The target was an N-acetyltransferase domain-containing protein from Acidobacteriaceae.

Target sequence: MMNNDPSQKLMGRFKIEREGQISYLAYEIDGHKSISLLHTKVAPALRSRGIATELAQMAFEYAKENHLKVEIICPFVYHFLNKHPEYKPLVRTSSAYNPAASTNSR

Starting nanobody binder, numbered sequentially along the chain: QVQLVESGGGLVQAGGSLRLSCVVSGSTIRFSRLGWYRQAPGKQRELVAAIDFFGSTEYVDSVKGRFTISKDNAKKTVYLQMNSLKPEDTADYFCNLDSLVTDEPPVWGQGTQVTVSS

Computed backbone of the complex, before any changes:
């Protein structure tokens, strides 16, 4: 349970198992408010089968259902987001702290 | 607490059909890999069928074309439709829930007996 962690940070992995091989997208949840998507590893035998895309999709659906804002660290997840703009409202932007910059970026 | 309750087992003649159900309480099933396993007396428990977040399914070779796994996320239920049953399908059938998100250990049901008479 995240509220029992003194730091309120939990490390975890979104996982897909196919043909006995596990692929994952590593994450960190901070204070029940945001999830950082850190890196993706697809089992070598399963590469080029869309597994990384499935992991990213599962992560965004999880964040949506649990009301988490998403921070993207993993380069593949940025690529995924460009192809799936429906998830953009879930993503935290760092430019919001500068009013002039944030008003120009829409 | 997460609980799994299987139903639908029983005695059936060879060539017949049964539909197993597994109702999950205490958790959503959407972000889980759900499976049916079976164990005959004196044998190791084996995977029969599994279904994941995307609806992707896996089956042991001996049941392909005869058994179908499906789920209903809203009802928190996973099903196993078993057609063309054979005596060698006789076993206790167990539902299993394995999280695709956390490292919590898998949760098992108590099982439902399927007996196929020749």
């Amino acid at each position: 349970m995240m509220n029992n962690d003194p730091s309120q940070k939990l490390m975890g992995r979104f996982k897909i198992e196919r043909e006995g091989q596990i692929s994952y997208l590593a994450y960190e949840i901070d204070g029940h408010k945001s999830i950082s998507l850190l890196h993706t590893k697809v089992a070598p035998a399963l590469r080029s089968r869309g597994i990384a895309t499935e992991l990213a999709q599962m992560a965004f659906e999880y964040a949506k259902e649990n009301h988490l804002k998403v921070e993207i660290i993993c380069p593949f997840v940025y690529h995924f987001l460009n192809k799936h703009p429906e998830y953009k409202p879930l993503v935290r932007t760092s430019s919001a702290y500068n009013p002039a910059a944030s008003t120009n970026s829409r | 607490q997460v609980q799994l309750v299987e139903s639908g087992g029983g005695l059936v003649q060879a060539g017949g059909s049964l539909r197993l159900s597994c109702v999950v309480s205490g958790s959503t099933i959407r972000f889980s890999r759900l499976g049916w396993y079976r164990q005959a007396p004196g044998k190791q428990r084996e995977l029969v069928a599994a279904i994941d977040f995307f609806g992707s399914t896996e089956y042991v070779d001996s049941v392909k074309g005869r058994f179908t796994i499906s789920k209903d996320n809203a009802k928190k239920t996973v099903y196993l439709q078993m057609n063309s049953l054979k005596p060698e399908d006789t076993a206790d059938y167990f539902c299993n829930l394995d999280s695709l998100v956390t490292d919590e250990p898998p949760v098992w049901g108590q099982g439902t007996q399927v007996t196929v008479s020749s």

All structures and mutation effects described here were inferred from computational predictions, and none was measured.

The first trial changed arginine 30 to isoleucine in the binder's CDR1 loop. Arg30 had formed salt bridges with Glu61 and Glu65 on a target helix. Carrying this mutation, the binder was predicted to bind worse than the starting design, which remained the working design. Ile30 made no stable contact with the target, probably because a short, uncharged side chain could neither reach nor pair with the two carboxylates.

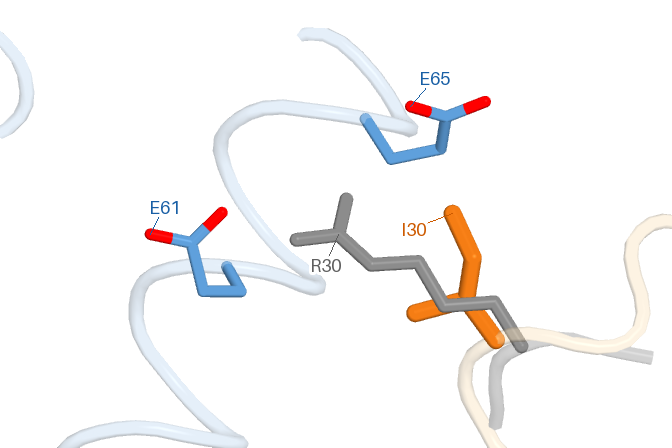
Arginine 30 to isoleucine, with the old side chain in gray, the new one in orange and target Glu61 and Glu65 in blue. Throughout, dashed lines are the polar contacts of just the one model drawn; the text counts only contacts that most of the models share.

Trial 2 changed valine 101 to tyrosine in CDR3. Val101 had packed against the target's Phe14, Tyr27 and Tyr62 and made a backbone hydrogen bond to Tyr27. Once tyrosine was introduced, the modelled interaction weakened, and valine was retained. Tyr101 kept the hydrogen bond and touched Phe14 and Tyr62 but no longer packed against Tyr27, while binder Phe54 gained contact with target Met58. This aromatic cluster appeared to accommodate a compact side chain better than another ring.

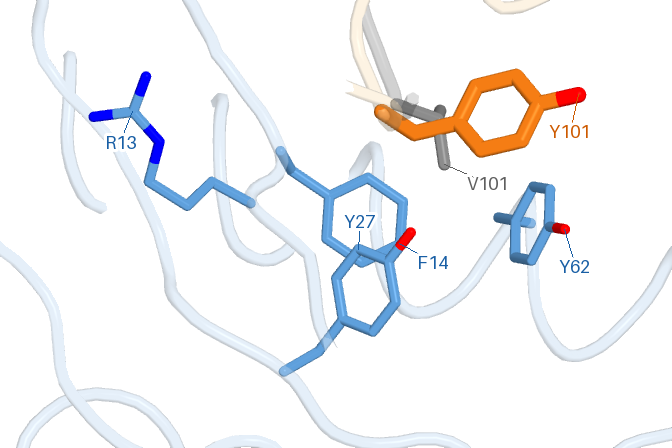
Valine 101 to tyrosine, with target Arg13, Phe14, Tyr27 and Tyr62.

Trial 3 changed aspartate 52 to threonine in CDR2, where Asp52 had formed a salt bridge with Arg18 on a target strand. With the binder modified in this way, its predicted affinity fell, and the mutation was discarded. Thr52 had no consistent contact with the target. Its neutral hydroxyl was probably a poor substitute for a carboxylate suitably placed to meet the arginine.

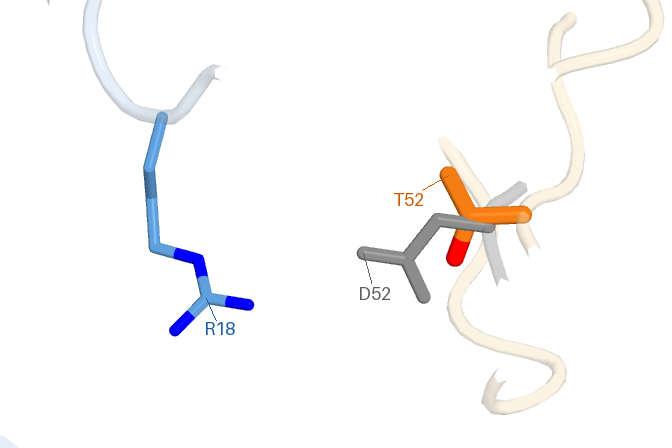
Aspartate 52 to threonine, with target Arg18.

Trial 4 changed serine 56 to threonine, also in CDR2. Ser56 had only grazed the target's Arg18. Introducing threonine raised predicted binding, and this variant became the working design. Thr56 both hydrogen-bonded to Arg18 and packed against it. The added methyl group may have supplied the packing while holding the hydroxyl in a useful orientation.

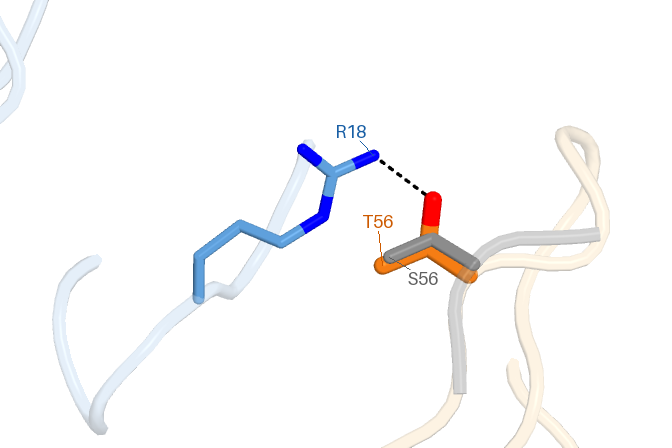
Serine 56 to threonine, with target Arg18.

Trial 5 changed phenylalanine 31 to glycine in CDR1. Phe31 had lain against Met58, Glu61, Tyr62 and Glu65 of the target helix. Carrying glycine, the binder was predicted to bind far worse than the working design, and the mutation was rejected. The complex could not be modelled with confidence, so no new contacts could be assigned. The ring had probably served as an anchor, although glycine may also have loosened the loop.

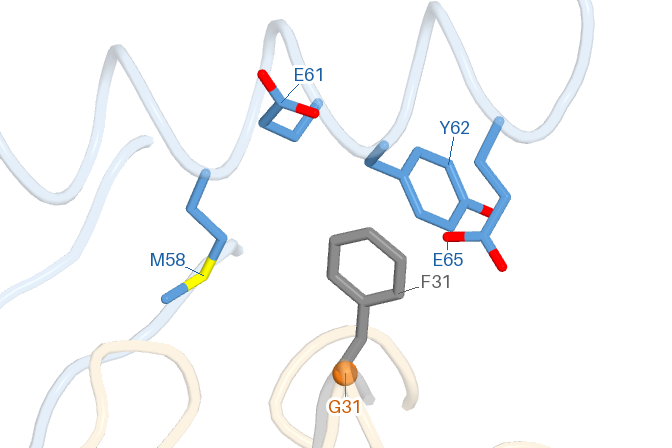
Phenylalanine 31 to glycine, with target Met58, Glu61, Tyr62 and Glu65.

Trial 6 changed the binder's aspartate 52 to glutamate, lengthening the side chain that paired with target Arg18. Once this mutation was made, the predicted interaction weakened, so Asp52 stayed. Glu52 preserved the salt bridge but lay close to the like-charged target Glu54. In addition, binder Arg33 lost its salt bridge and packing with target Glu17, and binder Phe54 lost contact with target Ile16. Together with the threonine result, this suggested that the position needed both the charge and the short reach of aspartate.

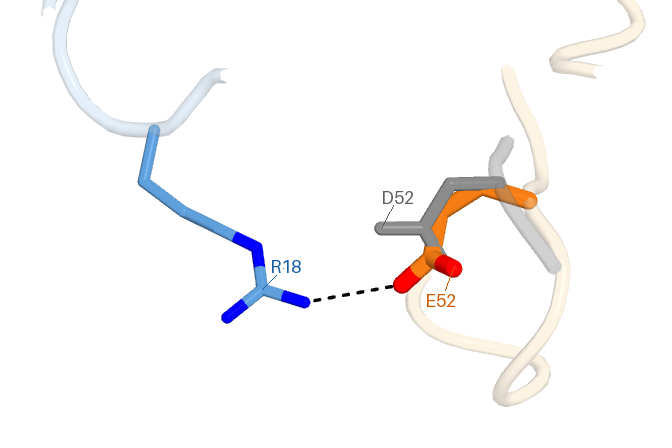
Aspartate 52 to glutamate, with target Arg18.

Trial 7 changed serine 99 to glycine in CDR3. Ser99 had made a backbone hydrogen bond to the target's Lys15. The mutation lowered the computed affinity and was not kept. The hydrogen bond survived, but the neighbouring contacts shifted. Binder Leu100 lost its backbone pairing with target Lys15 and packed against Phe14 and Tyr62 instead of Met58. Binder Val101 lost contact with target Phe14, and binder Thr102 gained a backbone hydrogen bond with target Met11. Glycine's flexibility probably let the loop settle less favorably along the target strand.

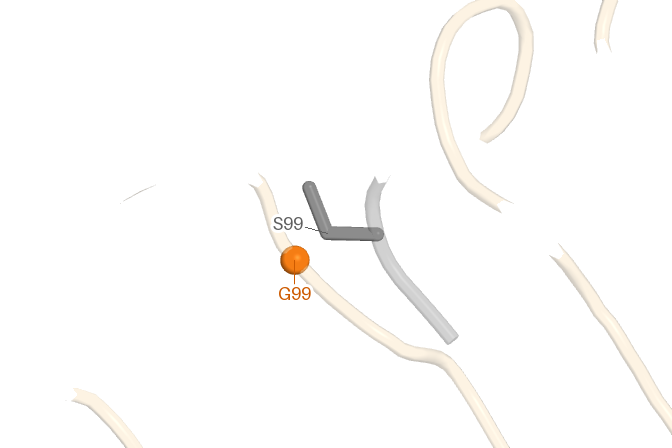
Serine 99 to glycine, with no target residue near enough to be drawn.

Trial 8 changed phenylalanine 31 to leucine, placing an aliphatic side chain where the binder's ring had covered target Met58, Glu61, Tyr62 and Glu65. Introducing leucine sharply lowered predicted binding, and Phe31 was retained. Leu31 kept the other contacts but missed Met58. In the binder's CDR3, Leu100 also lost Met58, and Ser99 and Val101 lost their backbone hydrogen bonds to the target. New contacts of binder Phe53, Asp98 and Leu100 with target Gln57, Lys15 and Tyr62, respectively, did not compensate. Hydrophobicity alone seemed insufficient, pointing to a need for the broad, flat ring.

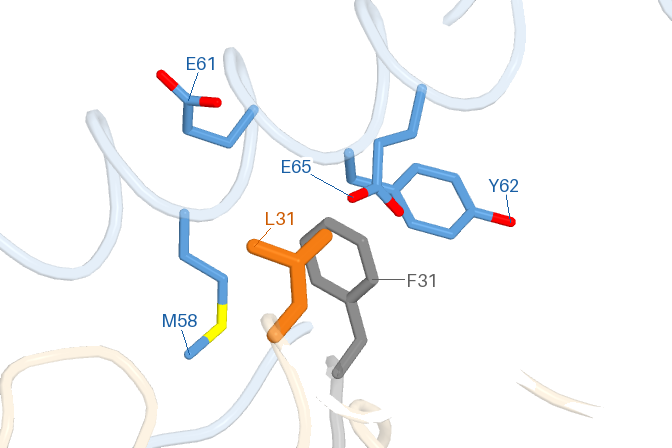
Phenylalanine 31 to leucine, with target Met58, Glu61, Tyr62 and Glu65.

Trial 9 changed aspartate 103 to glutamate in CDR3. Asp103 had formed a salt bridge with the target's Lys15. Carrying glutamate, the binder was expected to bind much like the working design, which was left unchanged. Glu103 formed salt bridges with both Lys15 and Arg13 of the target. This basic patch apparently accepted either acid, perhaps because its long, flexible side chains could adjust.

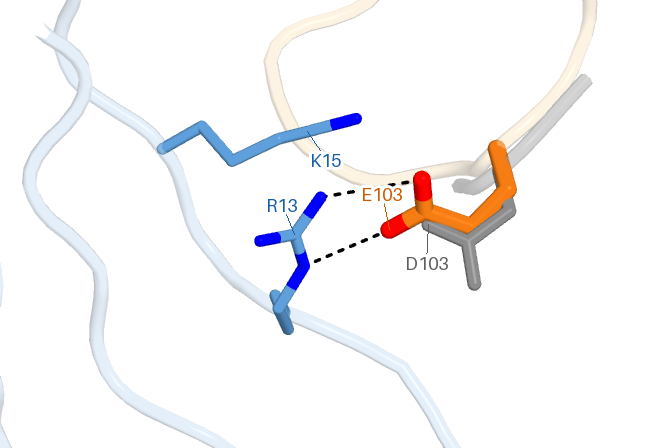
Aspartate 103 to glutamate, with target Arg13 and Lys15.

Trial 10 changed glutamate 58 to tryptophan in CDR2. Glu58 had hydrogen-bonded to the backbone of Glu19 in a target loop. Once tryptophan was in place, the modelled interaction weakened, and the mutation was dropped. Trp58 found no lasting contact, and binder Arg33 lost its packing and salt bridge with target Glu17. The loss of these polar links probably outweighed any relief from binder Asp98 no longer lying near the like-charged Glu17.

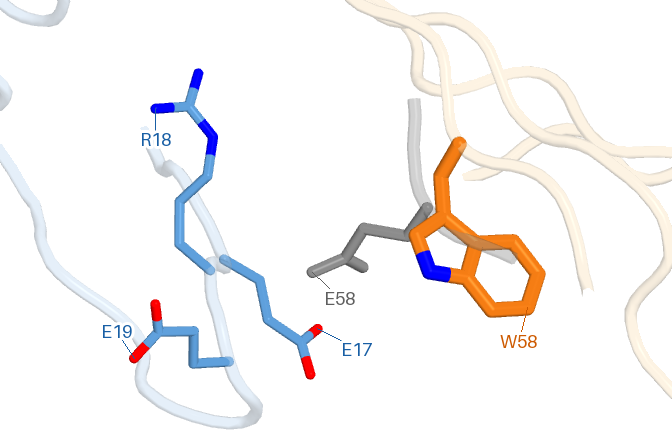
Glutamate 58 to tryptophan, with target Glu17, Arg18 and Glu19.

Trial 11 changed threonine 102 to tryptophan in CDR3. Thr102 had made a backbone hydrogen bond to the target's Lys15. With this modification, predicted affinity held about steady, and the working design kept threonine. Trp102 preserved the bond and packed against Met2 and Leu10 near the target's N terminus, while binder Phe31 lost contact with target Glu65. The gain and loss may have offset each other, or the terminal segment may have offered little firm support.

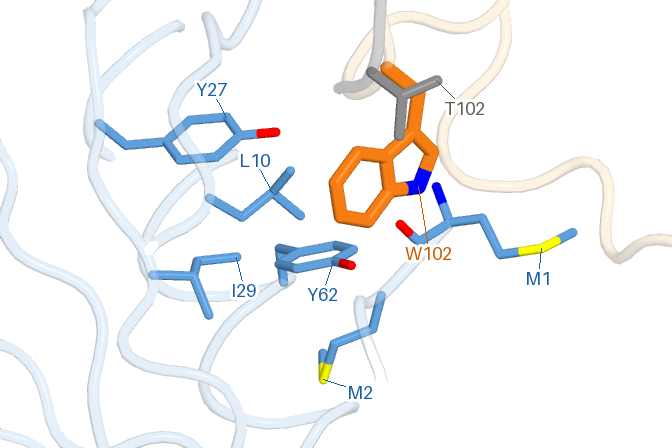
Threonine 102 to tryptophan, with target residues including Met2, Leu10, Tyr27 and Tyr62.

Trial 12 repeated valine 101 to tyrosine, now in the binder containing Thr56. Val101 still sat among target Phe14, Tyr27 and Tyr62. Introducing tyrosine again lowered predicted binding, and it was not adopted. As before, Tyr101 kept the backbone hydrogen bond to Tyr27 but packed only against Phe14 and Tyr62, supporting the inference that the larger side chain fitted poorly.

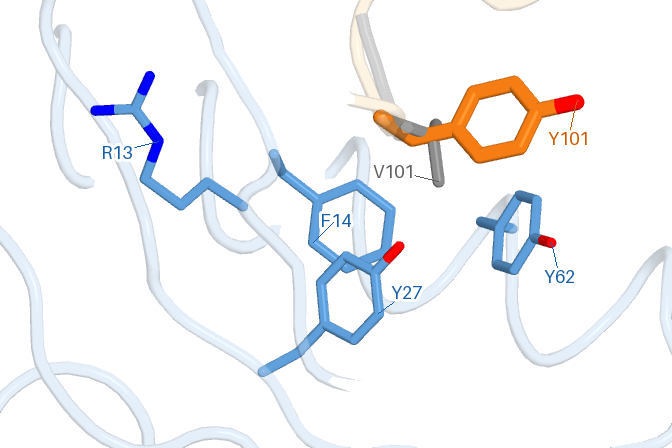
Valine 101 to tyrosine in the Thr56 binder, with target Arg13, Phe14, Tyr27 and Tyr62.

Trial 13 changed leucine 100 to glutamine in CDR3. Leu100 had paired backbone to backbone with target Lys15 and packed against target Met58. Carrying glutamine, the binder was predicted to bind better than the working design, and the mutation was carried forward alongside Thr56. Gln100 kept both contacts and added a hydrogen bond to the backbone of Lys15. Its methylene groups probably maintained the packing while its amide engaged the strand in a way that leucine's side chain could not.

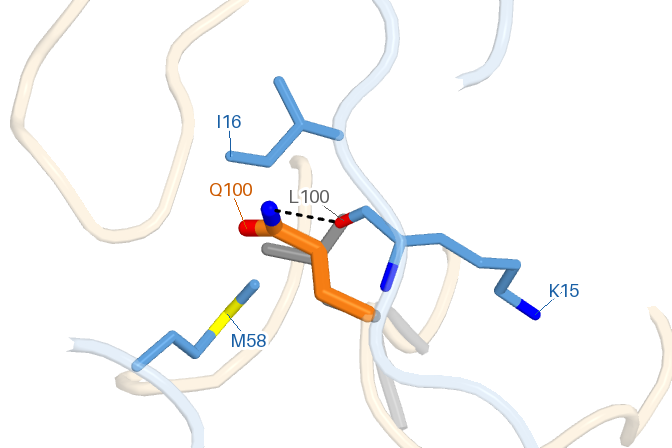
Leucine 100 to glutamine, with target Lys15, Ile16 and Met58.

Trial 14 changed phenylalanine 54 to asparagine in CDR2. The binder's Phe54 had packed against target Ile16, Glu54, Gln57 and Met58. Once asparagine was introduced, the predicted interaction remained essentially unaltered, and the working design kept Phe54. Asn54 exchanged the packing for a hydrogen bond to target Glu54, and binder Asp52 now lay near that same acidic residue. The new bond may have compensated in part, but the contacts did not fully explain why losing the ring cost so little.

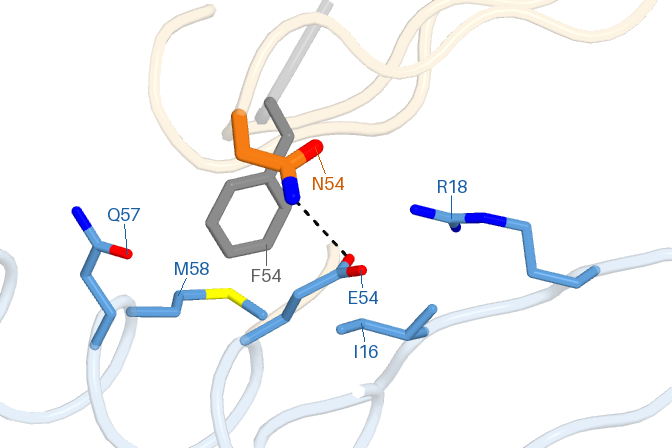
Phenylalanine 54 to asparagine, with target Ile16, Arg18, Glu54, Gln57 and Met58.

Trial 15 changed serine 32 to tyrosine in CDR1. Ser32 had made no stable contact with the target. The modified binder's computed affinity stayed about level, and serine was retained. Tyr32 did not engage the target either, suggesting that this side chain lay outside the interface despite adjoining binder Phe31.

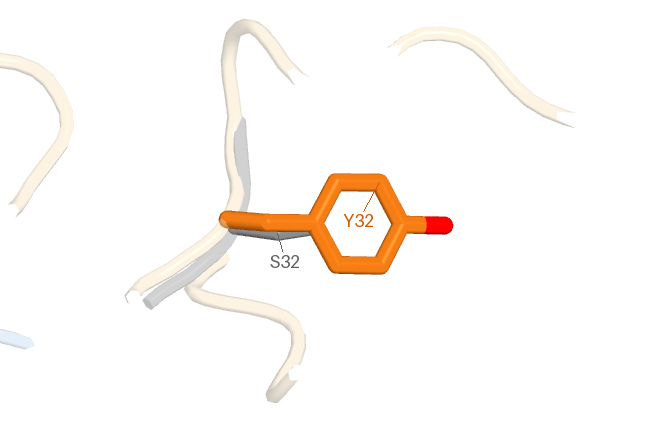
Serine 32 to tyrosine, with no target residue within drawing range.

Trial 16 changed the binder's threonine 102 to serine, at the position whose backbone hydrogen-bonded to target Lys15. Introducing serine left predicted binding about the same, and the mutation was not taken up. Ser102 kept the bond, although binder Val101 lost its packing against target Tyr27. The similar results for serine, threonine and tryptophan suggested that this position contributed mainly through its backbone. They also left doubt that lost Tyr27 packing alone explained the Tyr101 results.

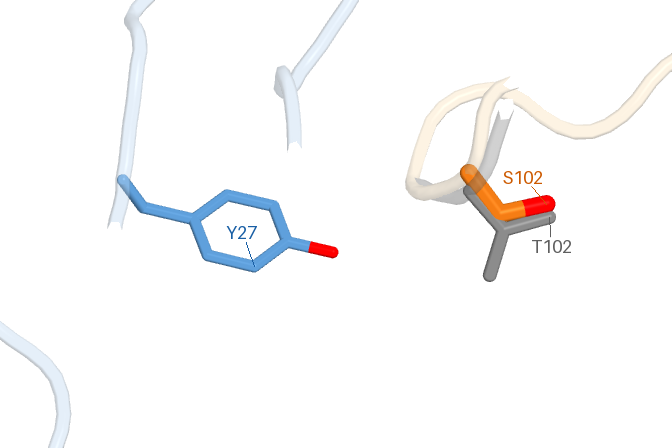
Threonine 102 to serine, with target Tyr27.

The best design overall combined serine 56 to threonine with leucine 100 to glutamine. It was predicted to bind far better than the starting design, and its interface was modelled with confidence.

Final sequence: QVQLVESGGGLVQAGGSLRLSCVVSGSTIRFSRLGWYRQAPGKQRELVAAIDFFGTTEYVDSVKGRFTISKDNAKKTVYLQMNSLKPEDTADYFCNLDSQVTDEPPVWGQGTQVTVSS

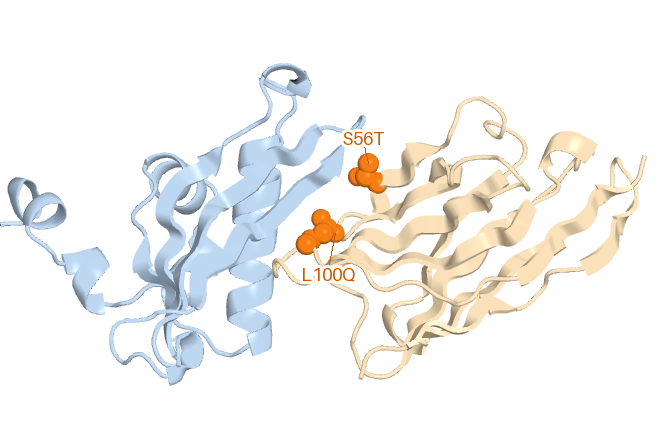
The final complex, with the target in pale blue, the binder in pale orange and the mutated side chains of Thr56 and Gln100 as orange spheres.

Against the target helix, the predictions favored phenylalanine at binder position 31, covering Met58 and Tyr62, and arginine at position 30, pairing with Glu61 and Glu65. Around target Arg18 and Glu19, they favored the short acid Asp52, the hydroxyl and methyl of Thr56 and the carboxylate of Glu58, with binder Arg33 paired to target Glu17. In CDR3, they favored backbone hydrogen bonds to target Lys15, reinforced by the amide of Gln100, and a compact Val101 among target Phe14, Tyr27 and Tyr62. Either acid served at binder position 103, and positions 32, 54 and 102 tolerated the substitutions tried. The predictions argued against shrinking Phe31, removing the charge at 30 or 52, lengthening Asp52, placing glycine at 99 and adding bulky aromatics at 58 or 101. Both predicted gains came from modest mutations that kept the residue's existing contacts and added a hydrogen bond.